# Editing a minibinder against a diguanylate cyclase

The target was a diguanylate cyclase from Rhodopseudomonas sp.

Target sequence: MARSRRNGTPVALVAFDLDHFKAINDTGGHATGDRVLQVFAEVCGRILRPGDLIGRIGGEKFAAIMPGSGIEAGYALAERVRKAVAEAGAIVDGSPVNCTVSGGVVASSAPDDDIYALLRQADIGLYRAKSLGRDRIECFGTTNQSHAA

Starting binder: MKYRIEFEQSINDDGNVEASAYIYPKGSNKLLLLIKLPIGKSFLTEEEKEKYEKELIELLEKFKEVFQ

Predicted complex (target, then binder):
Amino acid sequence: MARSRRNGTPVALVAFDLDHFKAINDTGGHATGDRVLQVFAEVCGRILRPGDLIGRIGGEKFAAIMPGSGIEAGYALAERVRKAVAEAGAIVDGSPVNCTVSGGVVASSAPDDDIYALLRQADIGLYRAKSLGRDRIECFGTTNQSHAA
Amino acid sequence: MKYRIEFEQSINDDGNVEASAYIYPKGSNKLLLLIKLPIGKSFLTEEEKEKYEKELIELLEKFKEVFQ
């Protein structure tokens, strides 16, 4: 497997969900929704790095796997995707669509980590991103920086 | 067979080839999987694409088992 050479290295997982995708389809039709999905794929193709992958896990939901990335690198890469989607999705086929994406990030450094647990953790971050107003990336397990008392 | 795989390749600033593979259902442009392939010295041959296609379909099926 292409990943076997990185045993013991971190891996980041990001759950992405396109914001208001049902509304985009309802307003512009399935053709507009399909173009939005294509825009998202093109953005990912420009930003992801050799060895990274992203796959569709729902109608507008995707999971990205980033070998060799810890939580901060995974967040930074997801944030680049978010910003690029907001730019590329503002106008789709000449119409103002204003598409954005929300994401949840988790990272693991253990080779035996349960992938299903990581996906659930990324989903928690994604849910938080949506509840905080969408168009944002949230890390699982990240707490606010605390001051030394 | 039931998938369409598109390779997108370009020469980067270092003179190496960057390649991506996009997997779609046949008859659809709705992405199933995008893989950023390892950097190469030259464009993929048809034989190399065929080898990649087999590996990519296996990877997609594994991805679906995990995330489905």
């Amino acid at each position: 497997m292409a990943r076997s050479r990185r045993n013991g290295t971190p891996v980041a997982l990001v759950a992405f969900d396109l914001d208001h995708f049902k509304a985009i389809n309802d307003t512009g039709g399935h053709a507009t929704g399909d173009r939005v999905l294509q825009v998202f794929a093109e953005v990912c193709g420009r930003i992801l790095r050799p060895g990274d992958l992203i796959g569709r896990i729902g109608g507008e939901k995707f999971a990205a796997i980033m070998p060799g990335s810890g939580i901060e690198a995974g967040y930074a890469l997801a944030e680049r995707v978010r910003k690029a989607v907001a730019e590329a999705g503002a106008i789709v086929d000449g119409s103002p669509v204003n598409c954005t994406v929300s994401g949840g990030v988790v990272a693991s450094s253990a080779p035996d980590d349960d992938i299903y647990a990581l996906l659930r953790q990324a989903d928690i971050g994604l849910y938080r991103a949506k509840s905080l107003g969408r168009d944002r990336i949230e890390c699982f397990g990240t707490t606010n920086q605390s001051h030394a008392a | 067979m039931k998938y369409r795989i598109e390779f997108e390749q370009s020469i980067n600033d270092d003179g190496n080839v960057e390649a991506s593979a996009y997997i779609y259902p046949k008859g659809s442009n709705k992405l199933l999987l995008l893989i950023k392939l390892p950097i190469g010295k030259s464009f993929l041959t048809e034989e190399e694409k065929e080898k990649y296609e087999k590996e990519l379909i296996e990877l997609l099926e594994k991805f679906k088992e995990v995330f489905q």

Every structure and binding outcome here came from computation rather than measurement.

## The strand pairing and the helix face

In trial 1, the binder with K36R+F63L was predicted to bind less avidly than the starting sequence, which remained the working design. On the binder's third strand, Arg36 kept the lysine's contacts and added a hydrogen bond to the backbone of target Leu48. On its helix, Phe63 had rested against target Leu53, Gly55 and Ile57, whereas Leu63 only grazed target Ile115. That lost packing seemed the likelier cause.

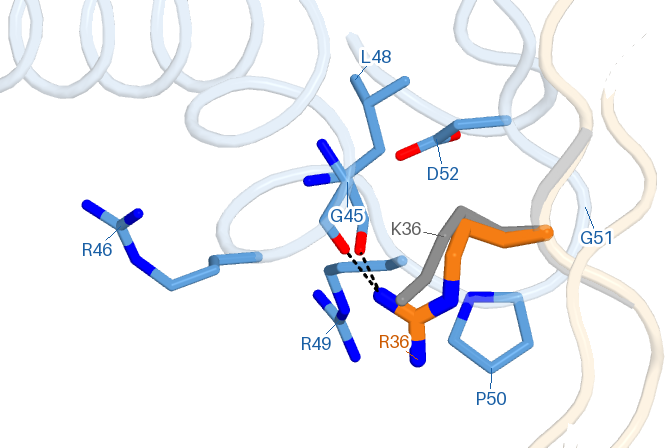
K36R near target Gly45, Leu48, Arg49 and Pro50, with the old side chain gray, the new one orange and target residues blue. Here and below, any dashes link polar atoms that lie close in one sampled model; the text follows the consensus of the predictions, so the two can differ.

With I39M+F63H in trial 2, predicted binding went down. Binder Met39 only brushed target Pro50, where isoleucine had packed. The more polar His63 gave up the phenylalanine's hydrophobic contacts, and binder Val66 lost target Ile115, suggesting that a ring alone was not enough.

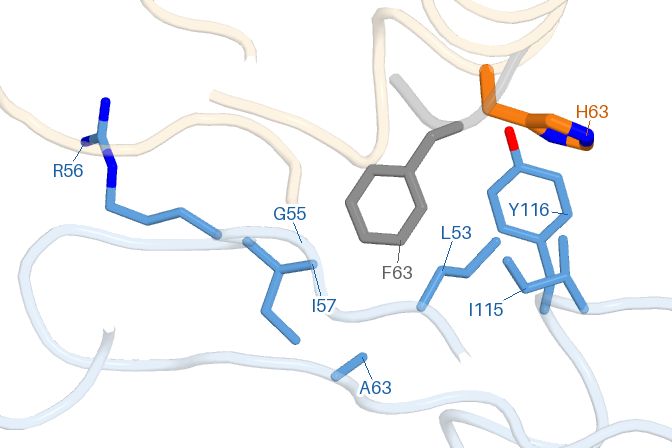
F63H near target Leu53, Gly55, Ile57, Ile115 and Tyr116.

The modelled effect of L33M+L34Q+F67V in trial 3 was strongly negative. The variant could not be placed reliably. Previously, binder Leu34 had paired backbones with target Ile54 and packed against it and Cys44, while binder Phe67 sat among target Leu13, Ile57, Ala63, Ile65 and Leu119. Polar glutamine and small valine plausibly suited these greasy sites poorly.

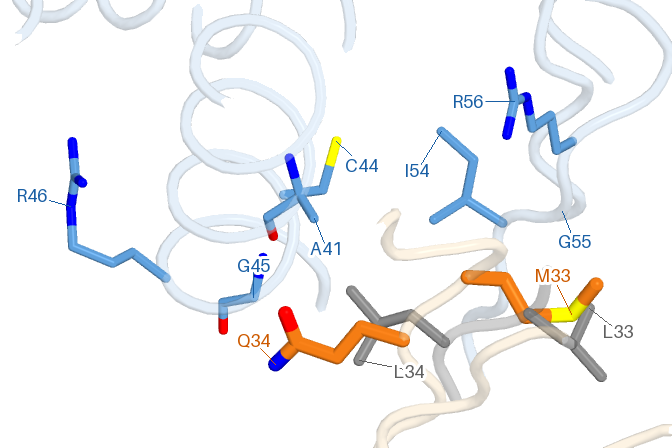
L34Q+L33M laid onto the earlier design's pose, near target Cys44, Ile54 and Gly55.

With F63P+E65Q included in trial 4, the binder was expected to underperform the working design by a wide margin. Neither new residue held a stable contact, and binder Val66 and Phe67 lost target Ile115 and Ile57, respectively. Proline lacks the backbone hydrogen that a helix uses, so it may have distorted the helix besides removing the ring.

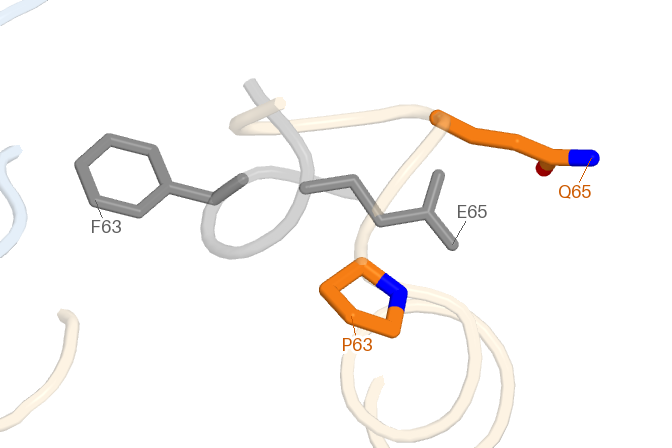
F63P+E65Q, with the old binder laid onto the new pose and no target residue close enough to draw.

Introducing S10E+L31F+L33M in trial 5 lowered predicted binding. Binder Phe31 kept the leucine's contact with target Ala41, reached Ile54 and Phe62, and made a backbone hydrogen bond to Arg56. Binder Met33 settled against target Gly55, while position 10 stayed out of the interface. These added contacts did not explain the decline.

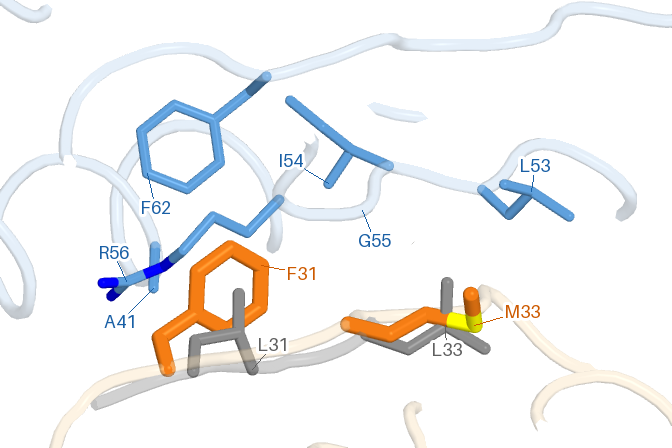
L31F+L33M near target Ala41, Ile54, Gly55 and Phe62.

As for F63L+F67M in trial 6, the binder ended up binding far worse in the prediction. Binder Leu63 had no lasting contact, and Met67 retained only target Ile57 from the pocket Phe67 had filled. Both replacements were hydrophobic, so this surface probably also needed the bulk and flat shape of the rings.

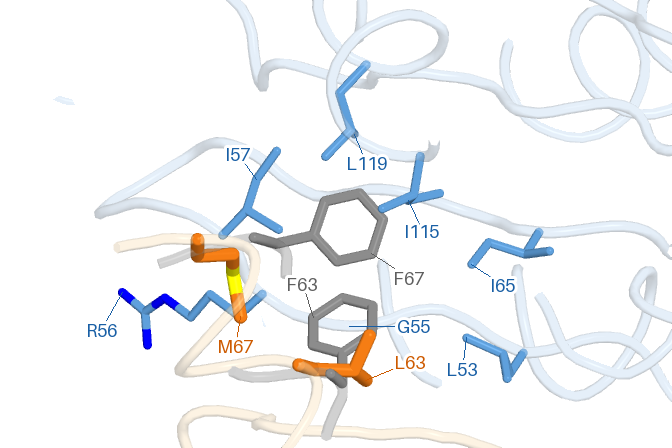
F67M+F63L near target Leu53, Ile57, Ile65 and Leu119.

## The loops flanking the paired strand

In trial 7, the binder with Y22Q+L31A+L37I was predicted to bind far less avidly than the working design. No trustworthy arrangement of the complex emerged. Binder Tyr22 and Leu37 had been marginal contacts, whereas Leu31 had leaned on target Ala41. Shortening it may have mattered, as may changes within the binder's own fold.

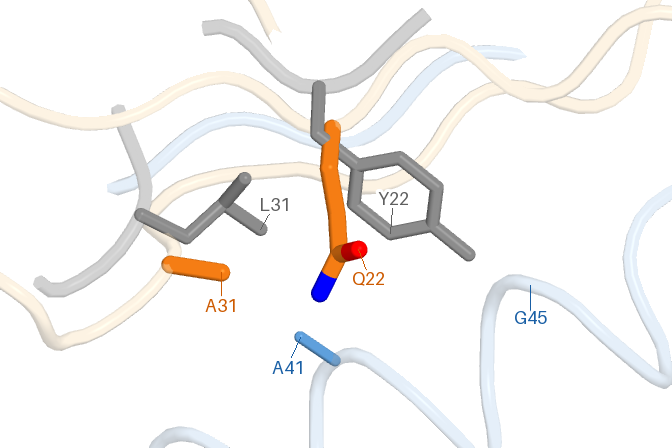
L31A+Y22Q laid onto the earlier design's pose, near target Ala41 and Gly45.

With K36Y+I39L in trial 8, computed binding fell steeply, and the binder's placement became uncertain. Binder Lys36 had lain along target Leu48, Arg49 and Pro50 and hydrogen-bonded to the backbone of Gly45, while binder Ile39 had covered the same proline. A rigid tyrosine may have been unable to follow the lysine's path.

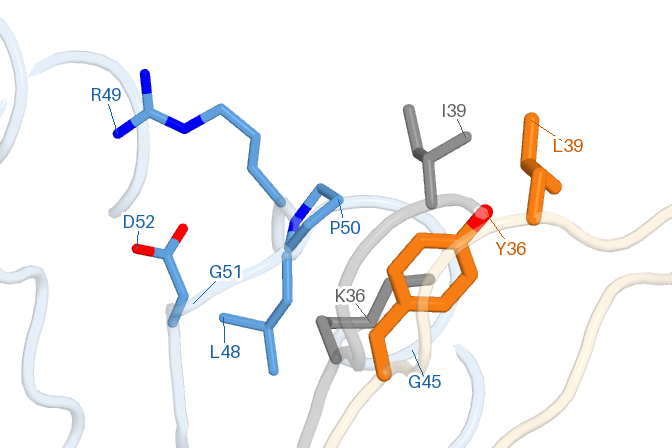
K36Y+I39L near target Gly45, Leu48, Arg49 and Pro50.

The effect of K30V+V66T on predicted binding in trial 9 was positive, and both edits entered the working design. Binder Lys30 had formed a salt bridge with target Asp34 and touched Arg56. Val30 packed against both and also reached target Leu37. Binder Thr66 kept target Ile115 but let go of Tyr116. Compact packing may have been worth more than the salt bridge, although neither edit was tested alone.

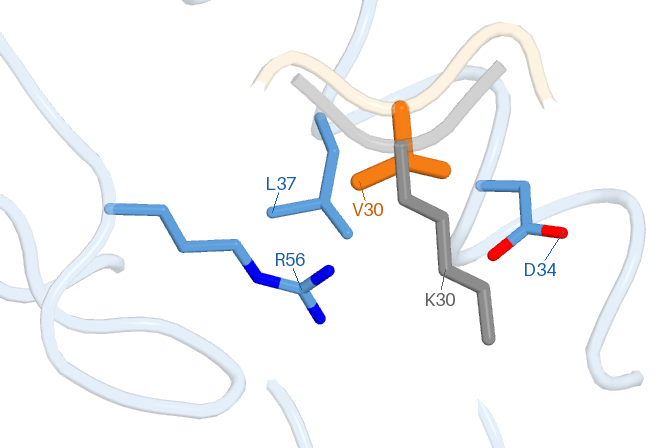
K30V near target Asp34, Leu37 and Arg56.

With L37V+P38R included in trial 10, the binder was expected to fall far short of the working design. Binder Leu37 and Pro38 had only skimmed the target around Pro50, and their replacements made no consistent contact. So small a loss hardly explained the result, but proline's rigidity may have shaped the loop leaving the strand.

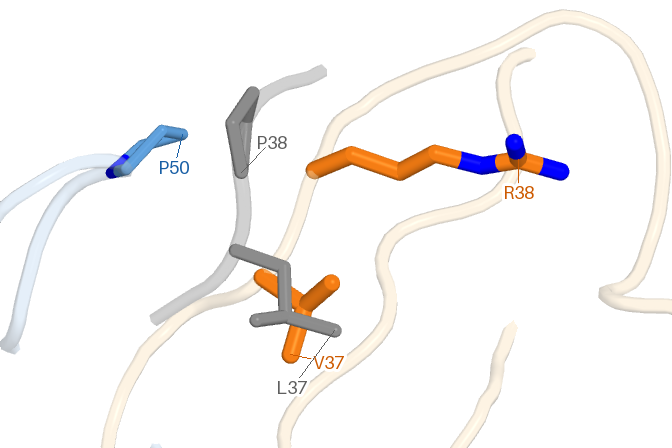
L37V+P38R near target Pro50.

## The hydrophobic center

Introducing Y22L+F63A+Q68V in trial 11 sharply lowered predicted binding. None of the new residues engaged the target steadily. The packing of binder Phe63 disappeared, as did a hydrogen bond from binder Gln68 to the backbone of target Arg56. Binder Leu34 and Thr66 lost packing too, suggesting a disturbance across both strand and helix.

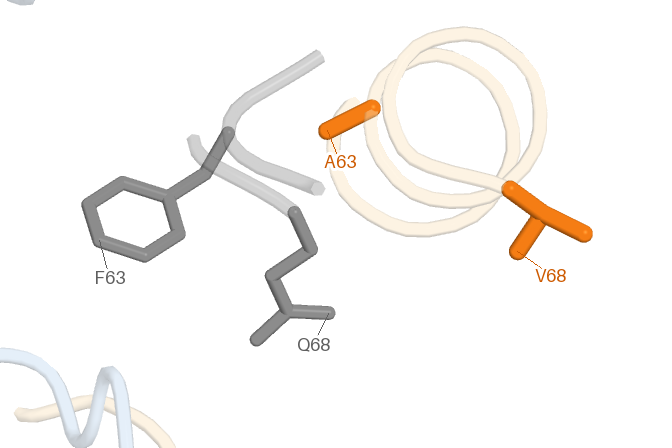
F63A+Q68V, with the old binder laid onto the new pose and no target residue near enough to show.

As for L33D+F63M+F67Y in trial 12, modelled binding ended up far worse. Without a dependable structure, the reasons were conjecture. Binder Asp33 could have put a charge beside target Leu53 and Ile54, binder Met63 lacked the ring, and the hydroxyl of binder Tyr67 could have been costly to bury in a nonpolar pocket.

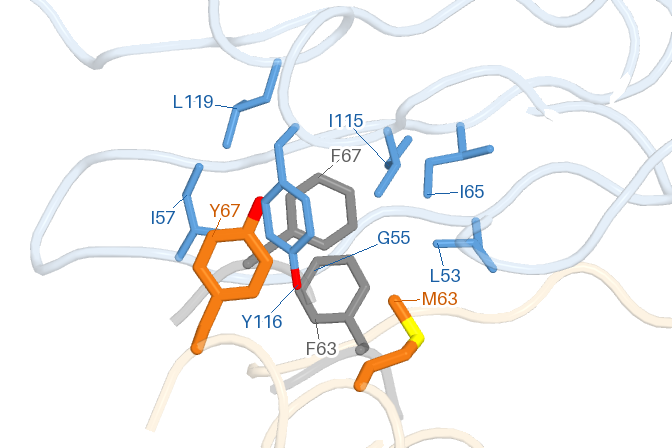
F67Y+F63M laid onto the earlier design's pose, near target Leu53, Ile57, Ile65 and Leu119.

In trial 13, the binder with Y22H+L33Q was predicted to bind much less avidly than the working design. Binder His22 lost the tyrosine's faint contacts, while Gln33 gained packing against target Leu53. Nearby, binder Leu34 no longer packed against target Cys44 and Ile54, and binder Val30 lost target Arg56. The more polar pair may have changed how the sheet sat.

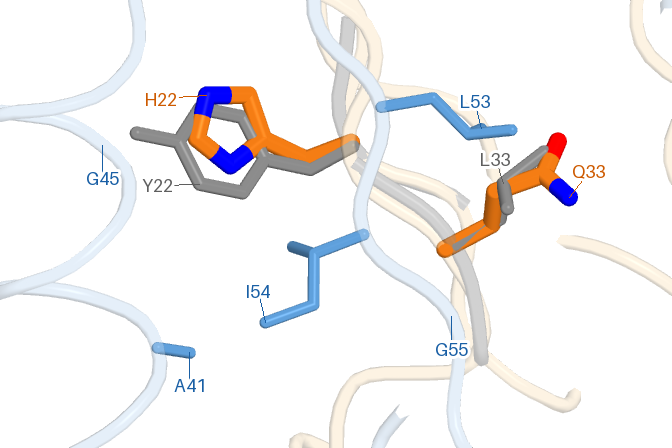
L33Q+Y22H near target Ala41, Gly45, Leu53 and Ile54.

With L34A+F63K in trial 14, predicted binding dropped heavily, and no convincing complex was found. Alanine at binder position 34 was probably too short to cover target Cys44 and Ile54. Lysine at 63 would have brought a charge to the hydrophobic patch around target Leu53 and Ile57.

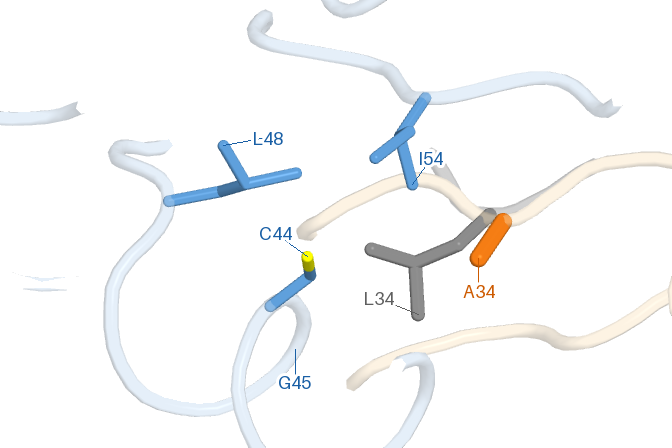
L34A near target Cys44, Gly45, Leu48 and Ile54.

The computed effect of L33I+L59M in trial 15 was roughly neutral, and the edits were not kept. Binder Ile33 rested on target Gly55, and binder Met59 touched target Leu53 as lightly as leucine had. Binder Lys36 and Phe63 gained packing against target Asp52 and Ala63, respectively. Conservative hydrophobic swaps seemed tolerable here, though the extra contacts brought no clear benefit.

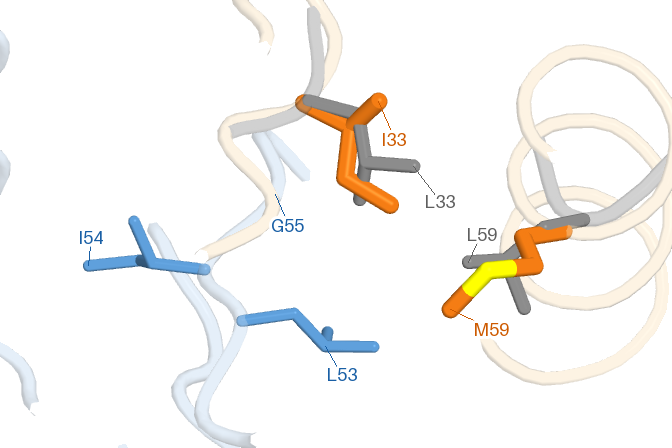
L33I+L59M near target Leu53, Ile54 and Gly55.

## The rim of the interface

With V30K+L31F+T66V included in trial 16, the binder was expected to trail the working design badly. This undid trial 9 and added the phenylalanine from trial 5. Binder Lys30 regained its salt bridge with target Asp34 but sat near the like charge of target Arg56. Binder Phe31 again reached target Ile54 and Phe62, while binder Phe63 shifted off target Leu53 and Gly55. Both repulsion and the bulkier ring could have contributed.

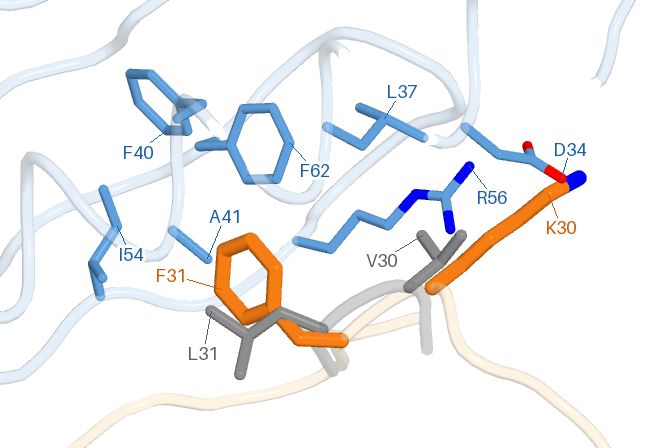
L31F+V30K near target Asp34, Ala41, Arg56 and Phe62.

Introducing I35V+K36R+I39L in trial 17 left predicted binding essentially intact, and the working design stayed as it was. Binder Val35 loosened its contact with target Leu53, binder Arg36 again added a hydrogen bond to target Leu48, and binder Leu39 kept target Pro50. Arginine's apparent acceptability here pointed further toward F63L as the problem in trial 1.

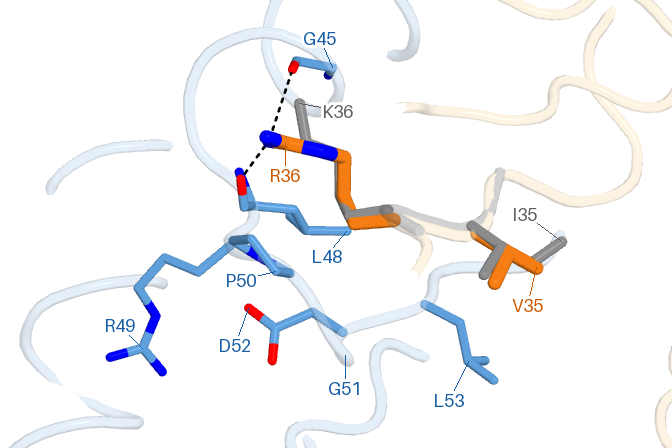
K36R+I35V near target Gly45, Leu48, Pro50 and Leu53.

As for I35V+K36E+F63L in trial 18, the binder ended up with far weaker predicted binding. Binder Val35 still met target Leu53. Binder Glu36 kept the backbone pairing but lost the hydrogen bond to target Gly45, as expected for a carboxylate that cannot donate one. Binder Leu63 again made only glancing contacts, and binder Phe67 lost target Leu13 and Ala63, so both strand and helix probably suffered.

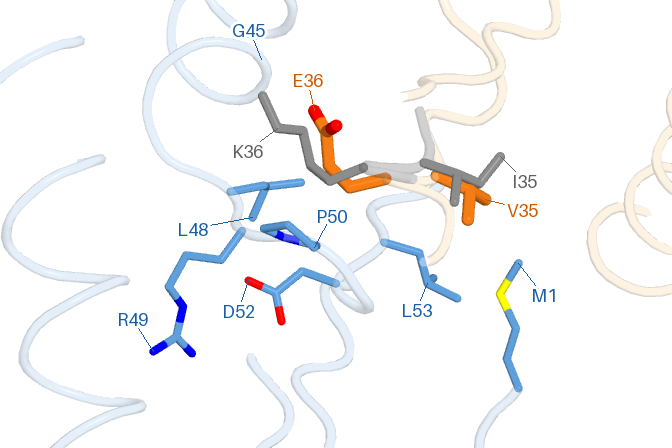
K36E+I35V near target Gly45, Arg49, Asp52 and Leu53.

In trial 19, the binder with S20N+I35K+E53R was predicted to bind more avidly than the working design, and it took that design's place. Where binder Ser20 had scarcely reached target Gly45, the longer Asn20 packed against it and hydrogen-bonded to its backbone. Binder Lys35 kept target Leu53, presumably through its hydrocarbon stem, and added Gly51. Binder Arg53 made no persistent contact, but along the same helix Leu59 and Phe63 gained packing against target Leu53 and Ala63, respectively, and binder Glu65 gained a backbone hydrogen bond with target Tyr116. No single edit could be credited.

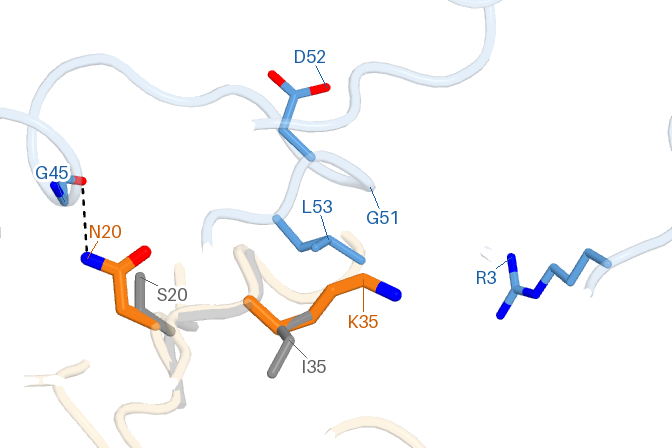
I35K+S20N near target Gly45, Gly51 and Leu53.

## The interface as a whole

The best design overall came from trial 19. It carried S20N+K30V+I35K+E53R+V66T and was predicted to bind better than the start, with a confidently modelled interface.

Final binder: MKYRIEFEQSINDDGNVEANAYIYPKGSNVLLLLKKLPIGKSFLTEEEKEKYRKELIELLEKFKETFQ

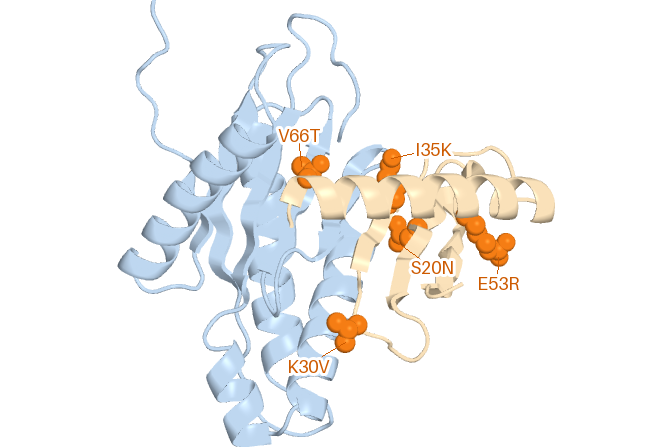
The whole final complex, with the target pale blue, the binder pale orange and side chains that differ from the start as orange spheres.

The predictions favored a binder strand whose positions 32, 34 and 36 paired with the backbone of target Arg56, Ile54, Asp52 and Gly51. On that strand they favored leucine at 34 and a long hydrogen-bond donor, lysine or arginine, at 36. On the binder's helix they favored phenylalanine at 63 and 67, covering the hydrophobic surface from target Leu53 to Leu119. Every variant that replaced either ring fared worse, though always alongside other edits.

Around this core, the predictions favored binder Val30 with Thr66, and Asn20 with Lys35 and Arg53, each supported only as a group. Conservative hydrophobic swaps at binder positions 33, 35, 39 and 59 could be tolerated. The combined edits argued against smaller or polar residues at 34, 63 and 67, polar ones at 33, glutamate or tyrosine at 36, alanine or phenylalanine at 31, and disturbing the binder's Leu37 and Pro38 loop.